Shaping a minibinder against an FAD-dependent monooxygenase

The target is an FAD-dependent monooxygenase from Alicyclobacillus, possibly just one domain of it, and the binder is a 63-residue miniprotein.

Target sequence: MKLGIVGAGVAGLAAALACARAGIAYELLDRAAQPLAGGVALTLWPNALRALCDLGVDVRGAGWAPIEEGDTADMRGRTLYRLPLSWMEARFGFLPVCVRRADLLRQMHSAAGSPRIERCEVGLSLIHI

Starting design: SREGAPRFIEIDPDDPRFANIVLETADGELVHVRAEVLEPTPSEWKFRATAEGRPVIVSLRLR

Structure prediction before any mutation:
């Protein structure tokens, strides 16, 4: 049985990584001409960093910036909660990080064994857009 | 807060006015929260979101 994974984004590559580790055959499809390219940044938090590490993805190297402060405030600017970053680092061995999306996707793709990404000419499924 | 720890936050590549925040609860379930991106700078991300039915501003600062 062979799974079809539509979208070579973070979710699709995570599914591909899981399939590769489980020995499940899959196909990876994307409609973009350059699916692993993109300048949008994202943040990864200690639970996600641990999970990626366990799947063979090491994002601690190049191209990441630690988040060193964070808070939640009400609409009047009163701080309700501060991120316990020192505790996170001591407890989990990670700070949350900002990474370039393309760098993360390329690392996940490599960890999955560099599967072929089939160009998908889906007519922008009118049901799902 | 007890609603869960963030797993990742992604500015929506199809609509960068919004971010998708994925939280992991203590039970291991994933909760998706959609938040409005407020004008980010290279050193700070801000979101308008809802926490427990109330509007909040979430700020993350990079150094």

The starting design holds on mainly through two strands that pair with the target's backbone. Along strand 1, binder R7 and I9 hydrogen-bond to target W45 and T43. Along strand 5, binder I57, S59 and R61 pair with the target stretch from E68 to A73, while R61 and R63 form salt bridges to its acidic side chains. The binder has a W45 of its own, on strand 4, which rests against target A41, L42, T43 and C98.

All structures and binding effects described here come from prediction rather than measurement.

Design 1. I11->R replaces a strand 1 residue that touches target V40, and R63->N replaces the binder's last residue, which forms a salt bridge with target E68. Predicted affinity falls sharply, and no reliable binding mode emerges. Putting a charge against valine could be responsible, as could giving up the salt bridge.

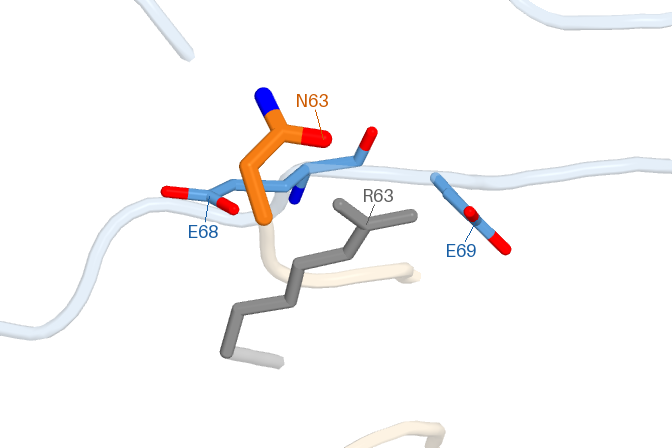
R63->N near target E68 and E69, overlaid on the earlier pose, with the old side chain gray, the new one orange and target residues blue. The close-ups each come from a single predicted structure, whose polar contacts are dashed; the discussion ignores those that don't recur across predictions.

Design 2. The substitutions are P6->E and L60->I. Binder P6 lies against target W45 and makes a backbone hydrogen bond to N47, while binder L60 touches target W45 and I67. The result is a large fall in predicted affinity, with the binder's position uncertain. Adding charge and moving a side-chain branch may each disturb this nonpolar patch.

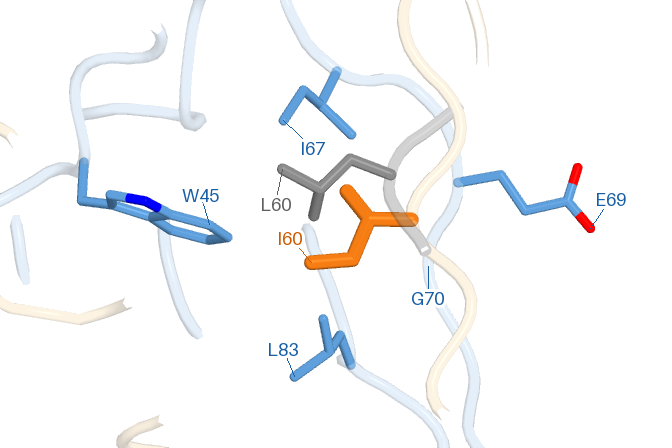
L60->I among target W45, I67 and L83.

Design 3. R7->N, F8->M and S59->W alter both pairing strands. Binder R7 meets target W45, N47 and A48, binder F8 leans on target L44, and binder S59 pairs with target D71. Predicted affinity falls steeply. The model cannot place this binder with confidence, so lost packing and crowding by the tryptophan both remain guesses.

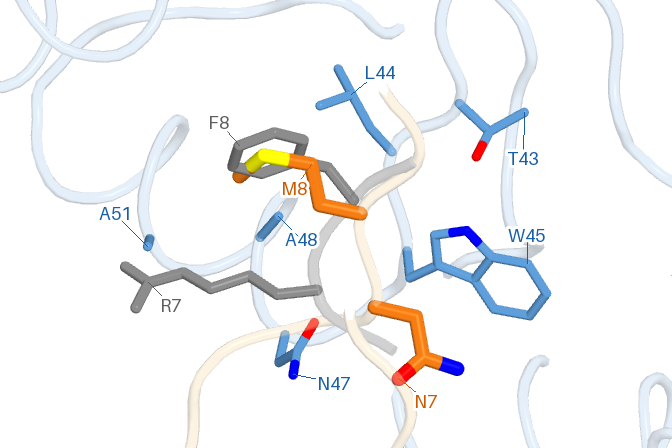
R7->N and F8->M overlaid on the earlier pose, near target L44, W45, N47 and A48.

Design 4. This one combines E24->H, W45->M and R63->Y. Binder E24 hydrogen-bonds to target N47, binder W45 covers target A41 to T43 and C98, and binder R63 pairs with the charge of target E68. Predicted affinity falls far below that of the running best, leaving no dependable contacts to inspect. Methionine probably covers less surface than tryptophan, and tyrosine cannot keep a salt bridge.

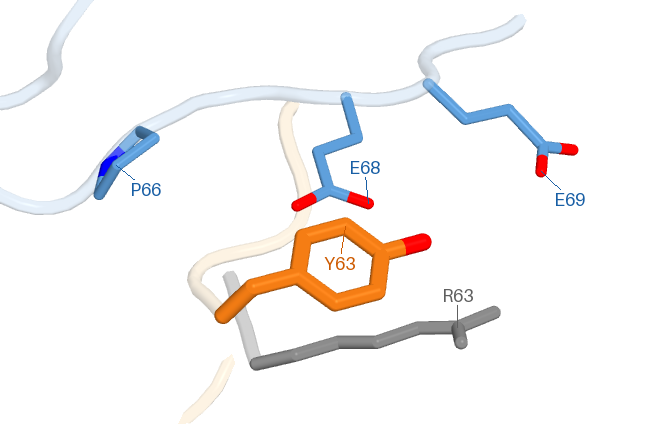
R63->Y beside target P66, E68 and E69.

Design 5. R7->K changes the binder residue beside target W45, N47 and A48, E29->R changes one with no lasting contact, and V56->I enlarges one that touches target T72. Predicted affinity falls. The modelled complex is uncertain, and the loss cannot be assigned to any one substitution.

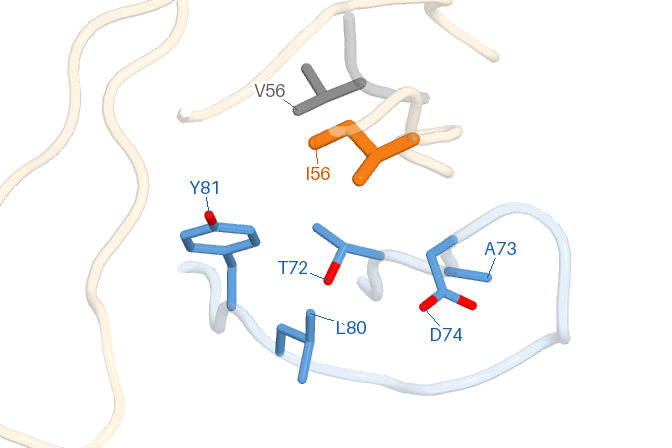
V56->I near target T72, A73 and L80.

Design 6. On its own, R7->E reverses the charge of the binder residue that pairs with target W45 and rests on N47 and A48. The fall in predicted affinity is large, and the binder finds no clear seat. A carboxylate seems poorly suited here, although that does not show that a positive charge is needed.

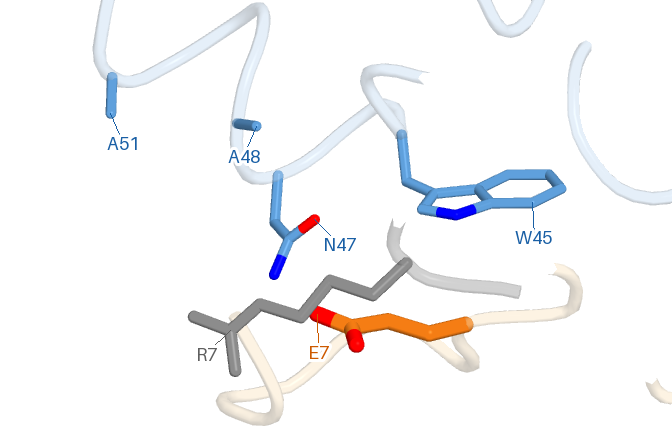
R7->E beside target W45, N47 and A48.

Design 7. I57->V trims a carbon from a strand 5 residue that pairs with target A73 and touches M75. Predicted affinity is essentially unchanged, and the starting design remains the running best. Valine keeps the backbone hydrogen bond but loses the M75 contact, suggesting that this bit of packing contributes little.

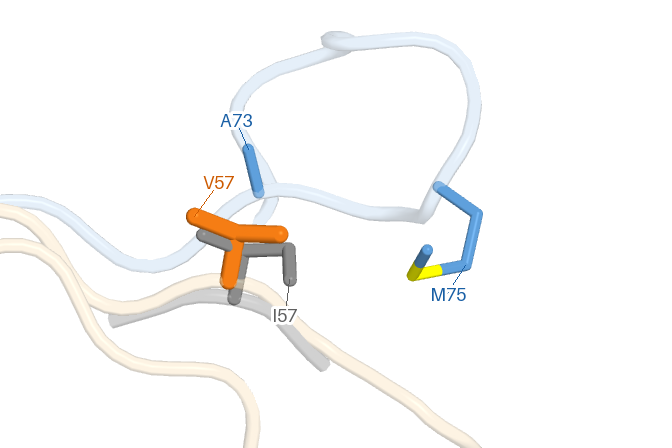
I57->V next to target A73 and M75.

Design 8. R7->F and R61->S replace two binder arginines. R7 sits by target W45, N47 and A48, while R61 pairs with the backbone of target E68 and E69 and forms salt bridges to E69 and D71. Predicted affinity falls a long way, without a trustworthy pose. Serine cannot complement that acidic patch, which is a plausible cause, but the new ring may also contribute.

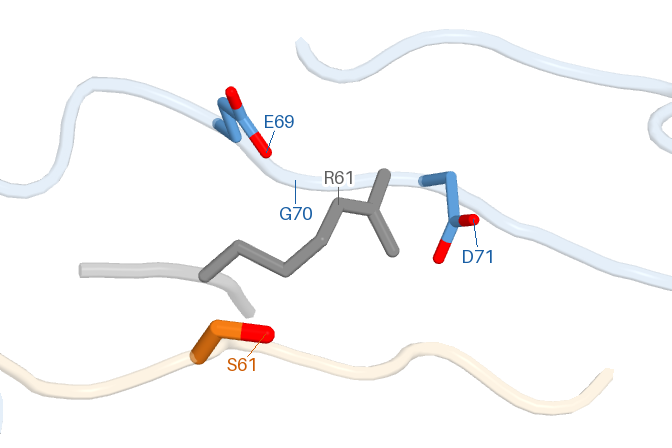
R61->S facing target E69, G70 and D71.

Design 9. S1->I puts a hydrophobic side chain on the binder's first residue, which has no steady partner on the target. Predicted affinity falls, and the binder's placement becomes doubtful. The contacts do not explain this result.

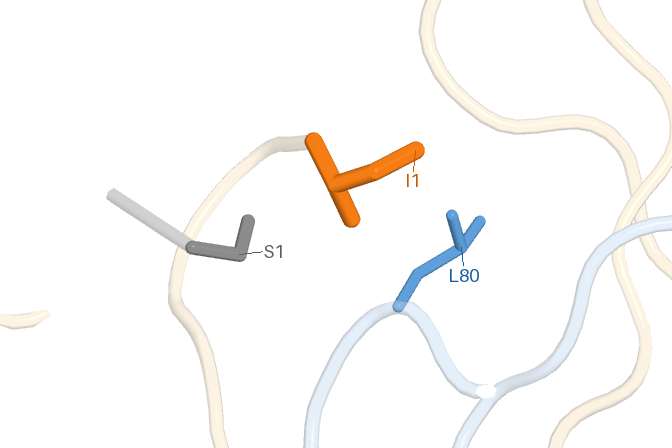
S1->I overlaid on the earlier pose, with target L80.

Design 10. R7->L, E24->Q and P40->F come together. Binder R7 contacts target W45, N47 and A48, binder E24 hydrogen-bonds to target N47, and binder P40, on strand 3, makes no regular contact. Predicted affinity rises, making this the running best, with all three substitutions carried forward. Binder L7 retains a backbone hydrogen bond to target W45, Q24 lets go of the target, and F40 settles against target V40 and A41. The new nonpolar contact is an appealing explanation, though its effect is not isolated.

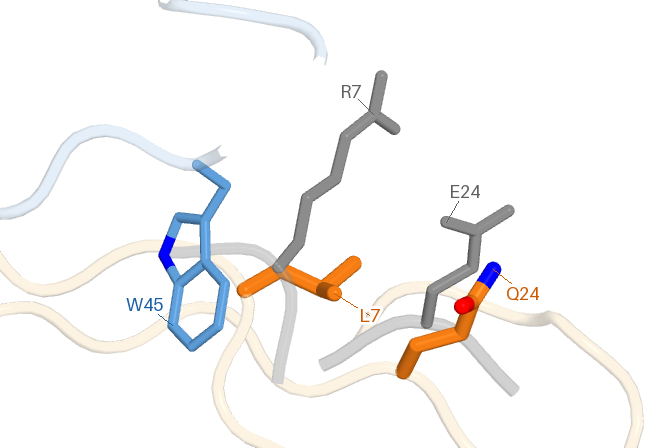
R7->L and E24->Q with target W45, the old binder overlaid on the new pose.

Design 11. F40->S removes the binder's ring from target V40 and A41, and L60->I reshapes the side chain touching target I67. Predicted affinity falls heavily, and no convincing complex forms in the model. Losing the ring may matter, but L60->I also appears in design 2, so either could be responsible.

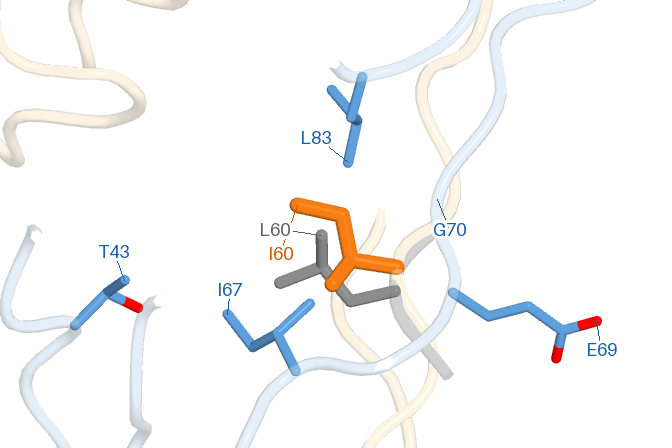
L60->I surrounded by target T43, I67 and L83.

Design 12. The sole substitution is L62->M, near the end of strand 5, where leucine touches target I67 and C98. A rise in predicted affinity makes this the running best. Methionine keeps those partners and also reaches target A65 and P66, probably because it is longer and more flexible. Elsewhere, binder W45 gains packing against target T43 and binder R61 gains a salt bridge to target D71, while binder R63 loses a backbone hydrogen bond with target P66.

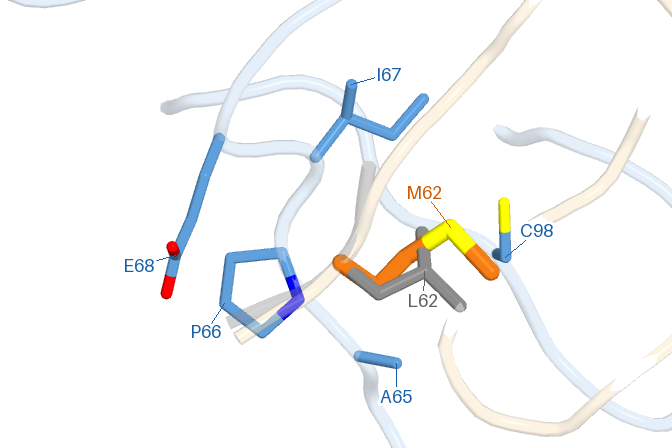
L62->M with target A65, P66, I67 and C98.

Design 13. I57->V returns alongside L60->E. Binder I57 meets target A73 and M75, and binder L60 lies against target I67. Predicted affinity falls sharply, with the pose unresolved. Since I57->V made little difference earlier, the likelier cause is the glutamate, whose charge would be costly to bury against isoleucine.

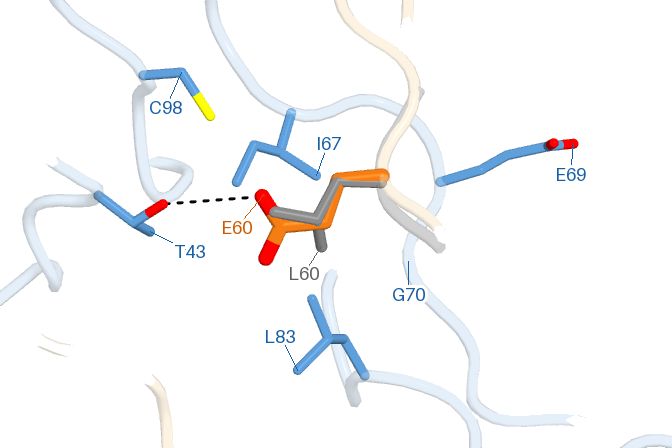
L60->E near target T43, I67 and E69.

Design 14. G4->L adds a side chain to a binder loop residue whose backbone hydrogen-bonds to target T72, and V56->I enlarges a binder residue resting on that same threonine. Predicted affinity rises, and both substitutions join the running best. Each keeps its contact, and binder R63 regains its backbone bond with target P66. A less flexible loop or snugger packing might help, but the contacts do not settle which.

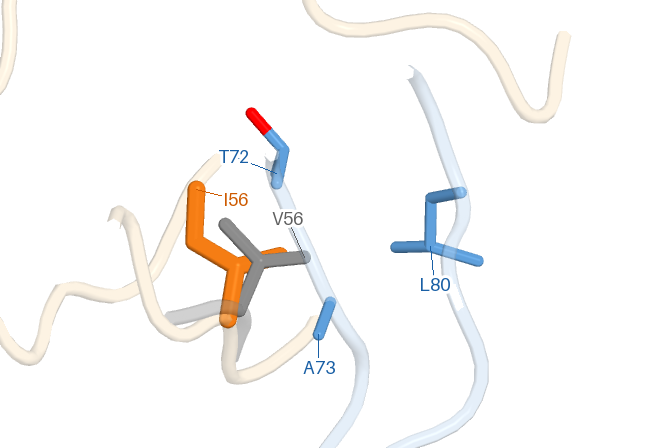
V56->I beside target T72, A73 and L80.

Design 15. I9->S, V58->D and M62->D make three nonpolar binder residues polar. I9 pairs with and lies against target T43, V58 only grazes target D71 and T72, and M62 spans target A65 to I67 and C98. There is a steep fall in predicted affinity, and the binding mode is unclear. Lost hydrophobic packing and extra negative charge near an acidic stretch of the target are both plausible causes.

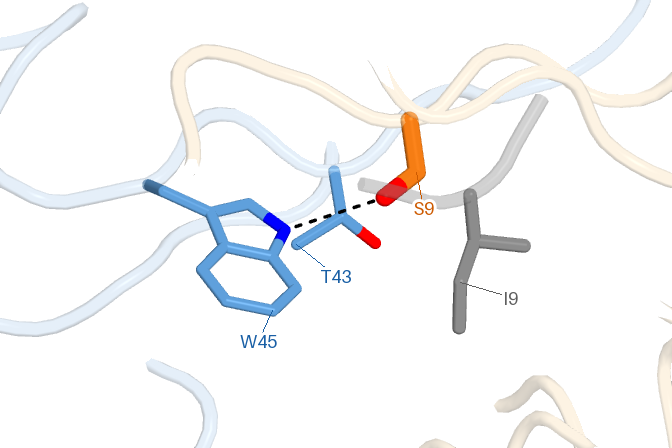
I9->S near target T43 and W45.

Design 16. I11->N changes a binder residue that touches target V40 and A41 and pairs with the backbone of A41, while I56->V restores valine against target T72. Predicted affinity falls greatly. Binder N11 still touches target V40 and hydrogen-bonds to A41, but the backbone-to-backbone pairing is gone, whereas V56 keeps its contact. Binder F40 also loses target V40, and binder R63 loses its backbone bond with target P66. This points toward the asparagine, though the valine may share the cost.

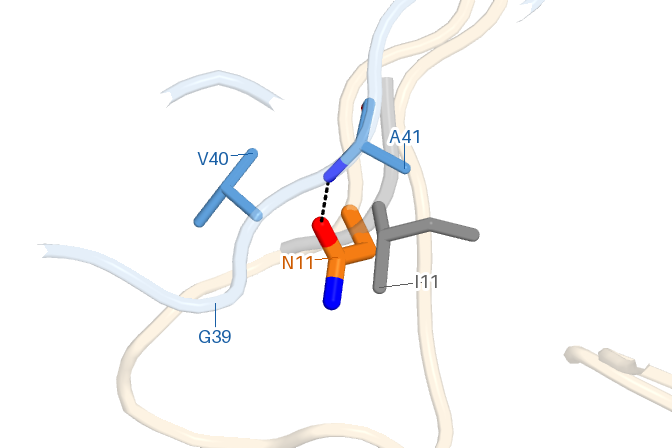
I11->N beside target G39, V40 and A41.

The best overall is design 14, whose predicted affinity is far above that of the start and whose interface is modelled with confidence. It carries G4->L, R7->L, E24->Q, P40->F, V56->I and L62->M.

Final sequence: SRELAPLFIEIDPDDPRFANIVLQTADGELVHVRAEVLEFTPSEWKFRATAEGRPIIVSLRMR

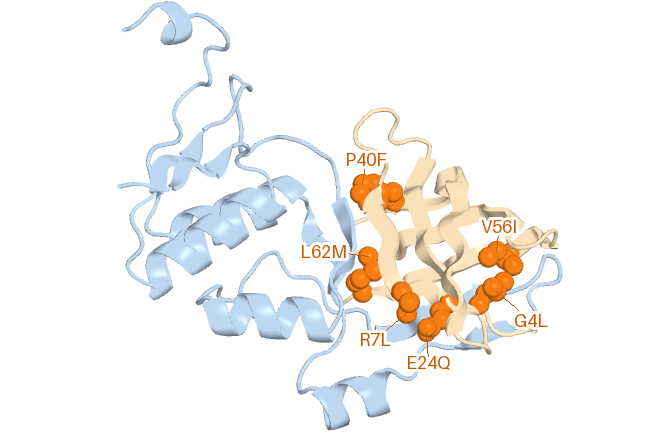
The final complex, with the target pale blue, the binder pale orange and side chains that differ from the start as orange spheres.

The predictions favor a binder that pairs with two stretches of this target's backbone: binder I9 and I11 with target T43 and A41, and binder I57, S59, R61 and R63 with the run from target A73 back to P66. Nonpolar side chains surround these bonds. Binder I11, F40 and W45 cover target V40 to T43, binder L60 meets target I67, and binder I56 rests on target T72. The clearest preference is for methionine at binder position 62, reaching target A65 to I67 and C98, since that substitution raises predicted affinity by itself.

Positive charge appears best placed at binder positions 61 and 63, facing target E69 and E68. Binder position 7 can take leucine, and position 57 tolerates valine. The predictions argue against glutamate at binder position 7 and isoleucine at position 1. With less certainty, because these substitutions came in groups, they also discourage polar or charged residues at binder positions 9, 11, 40, 60 and 62, isoleucine at 60, and removal of binder W45, R61 or R63.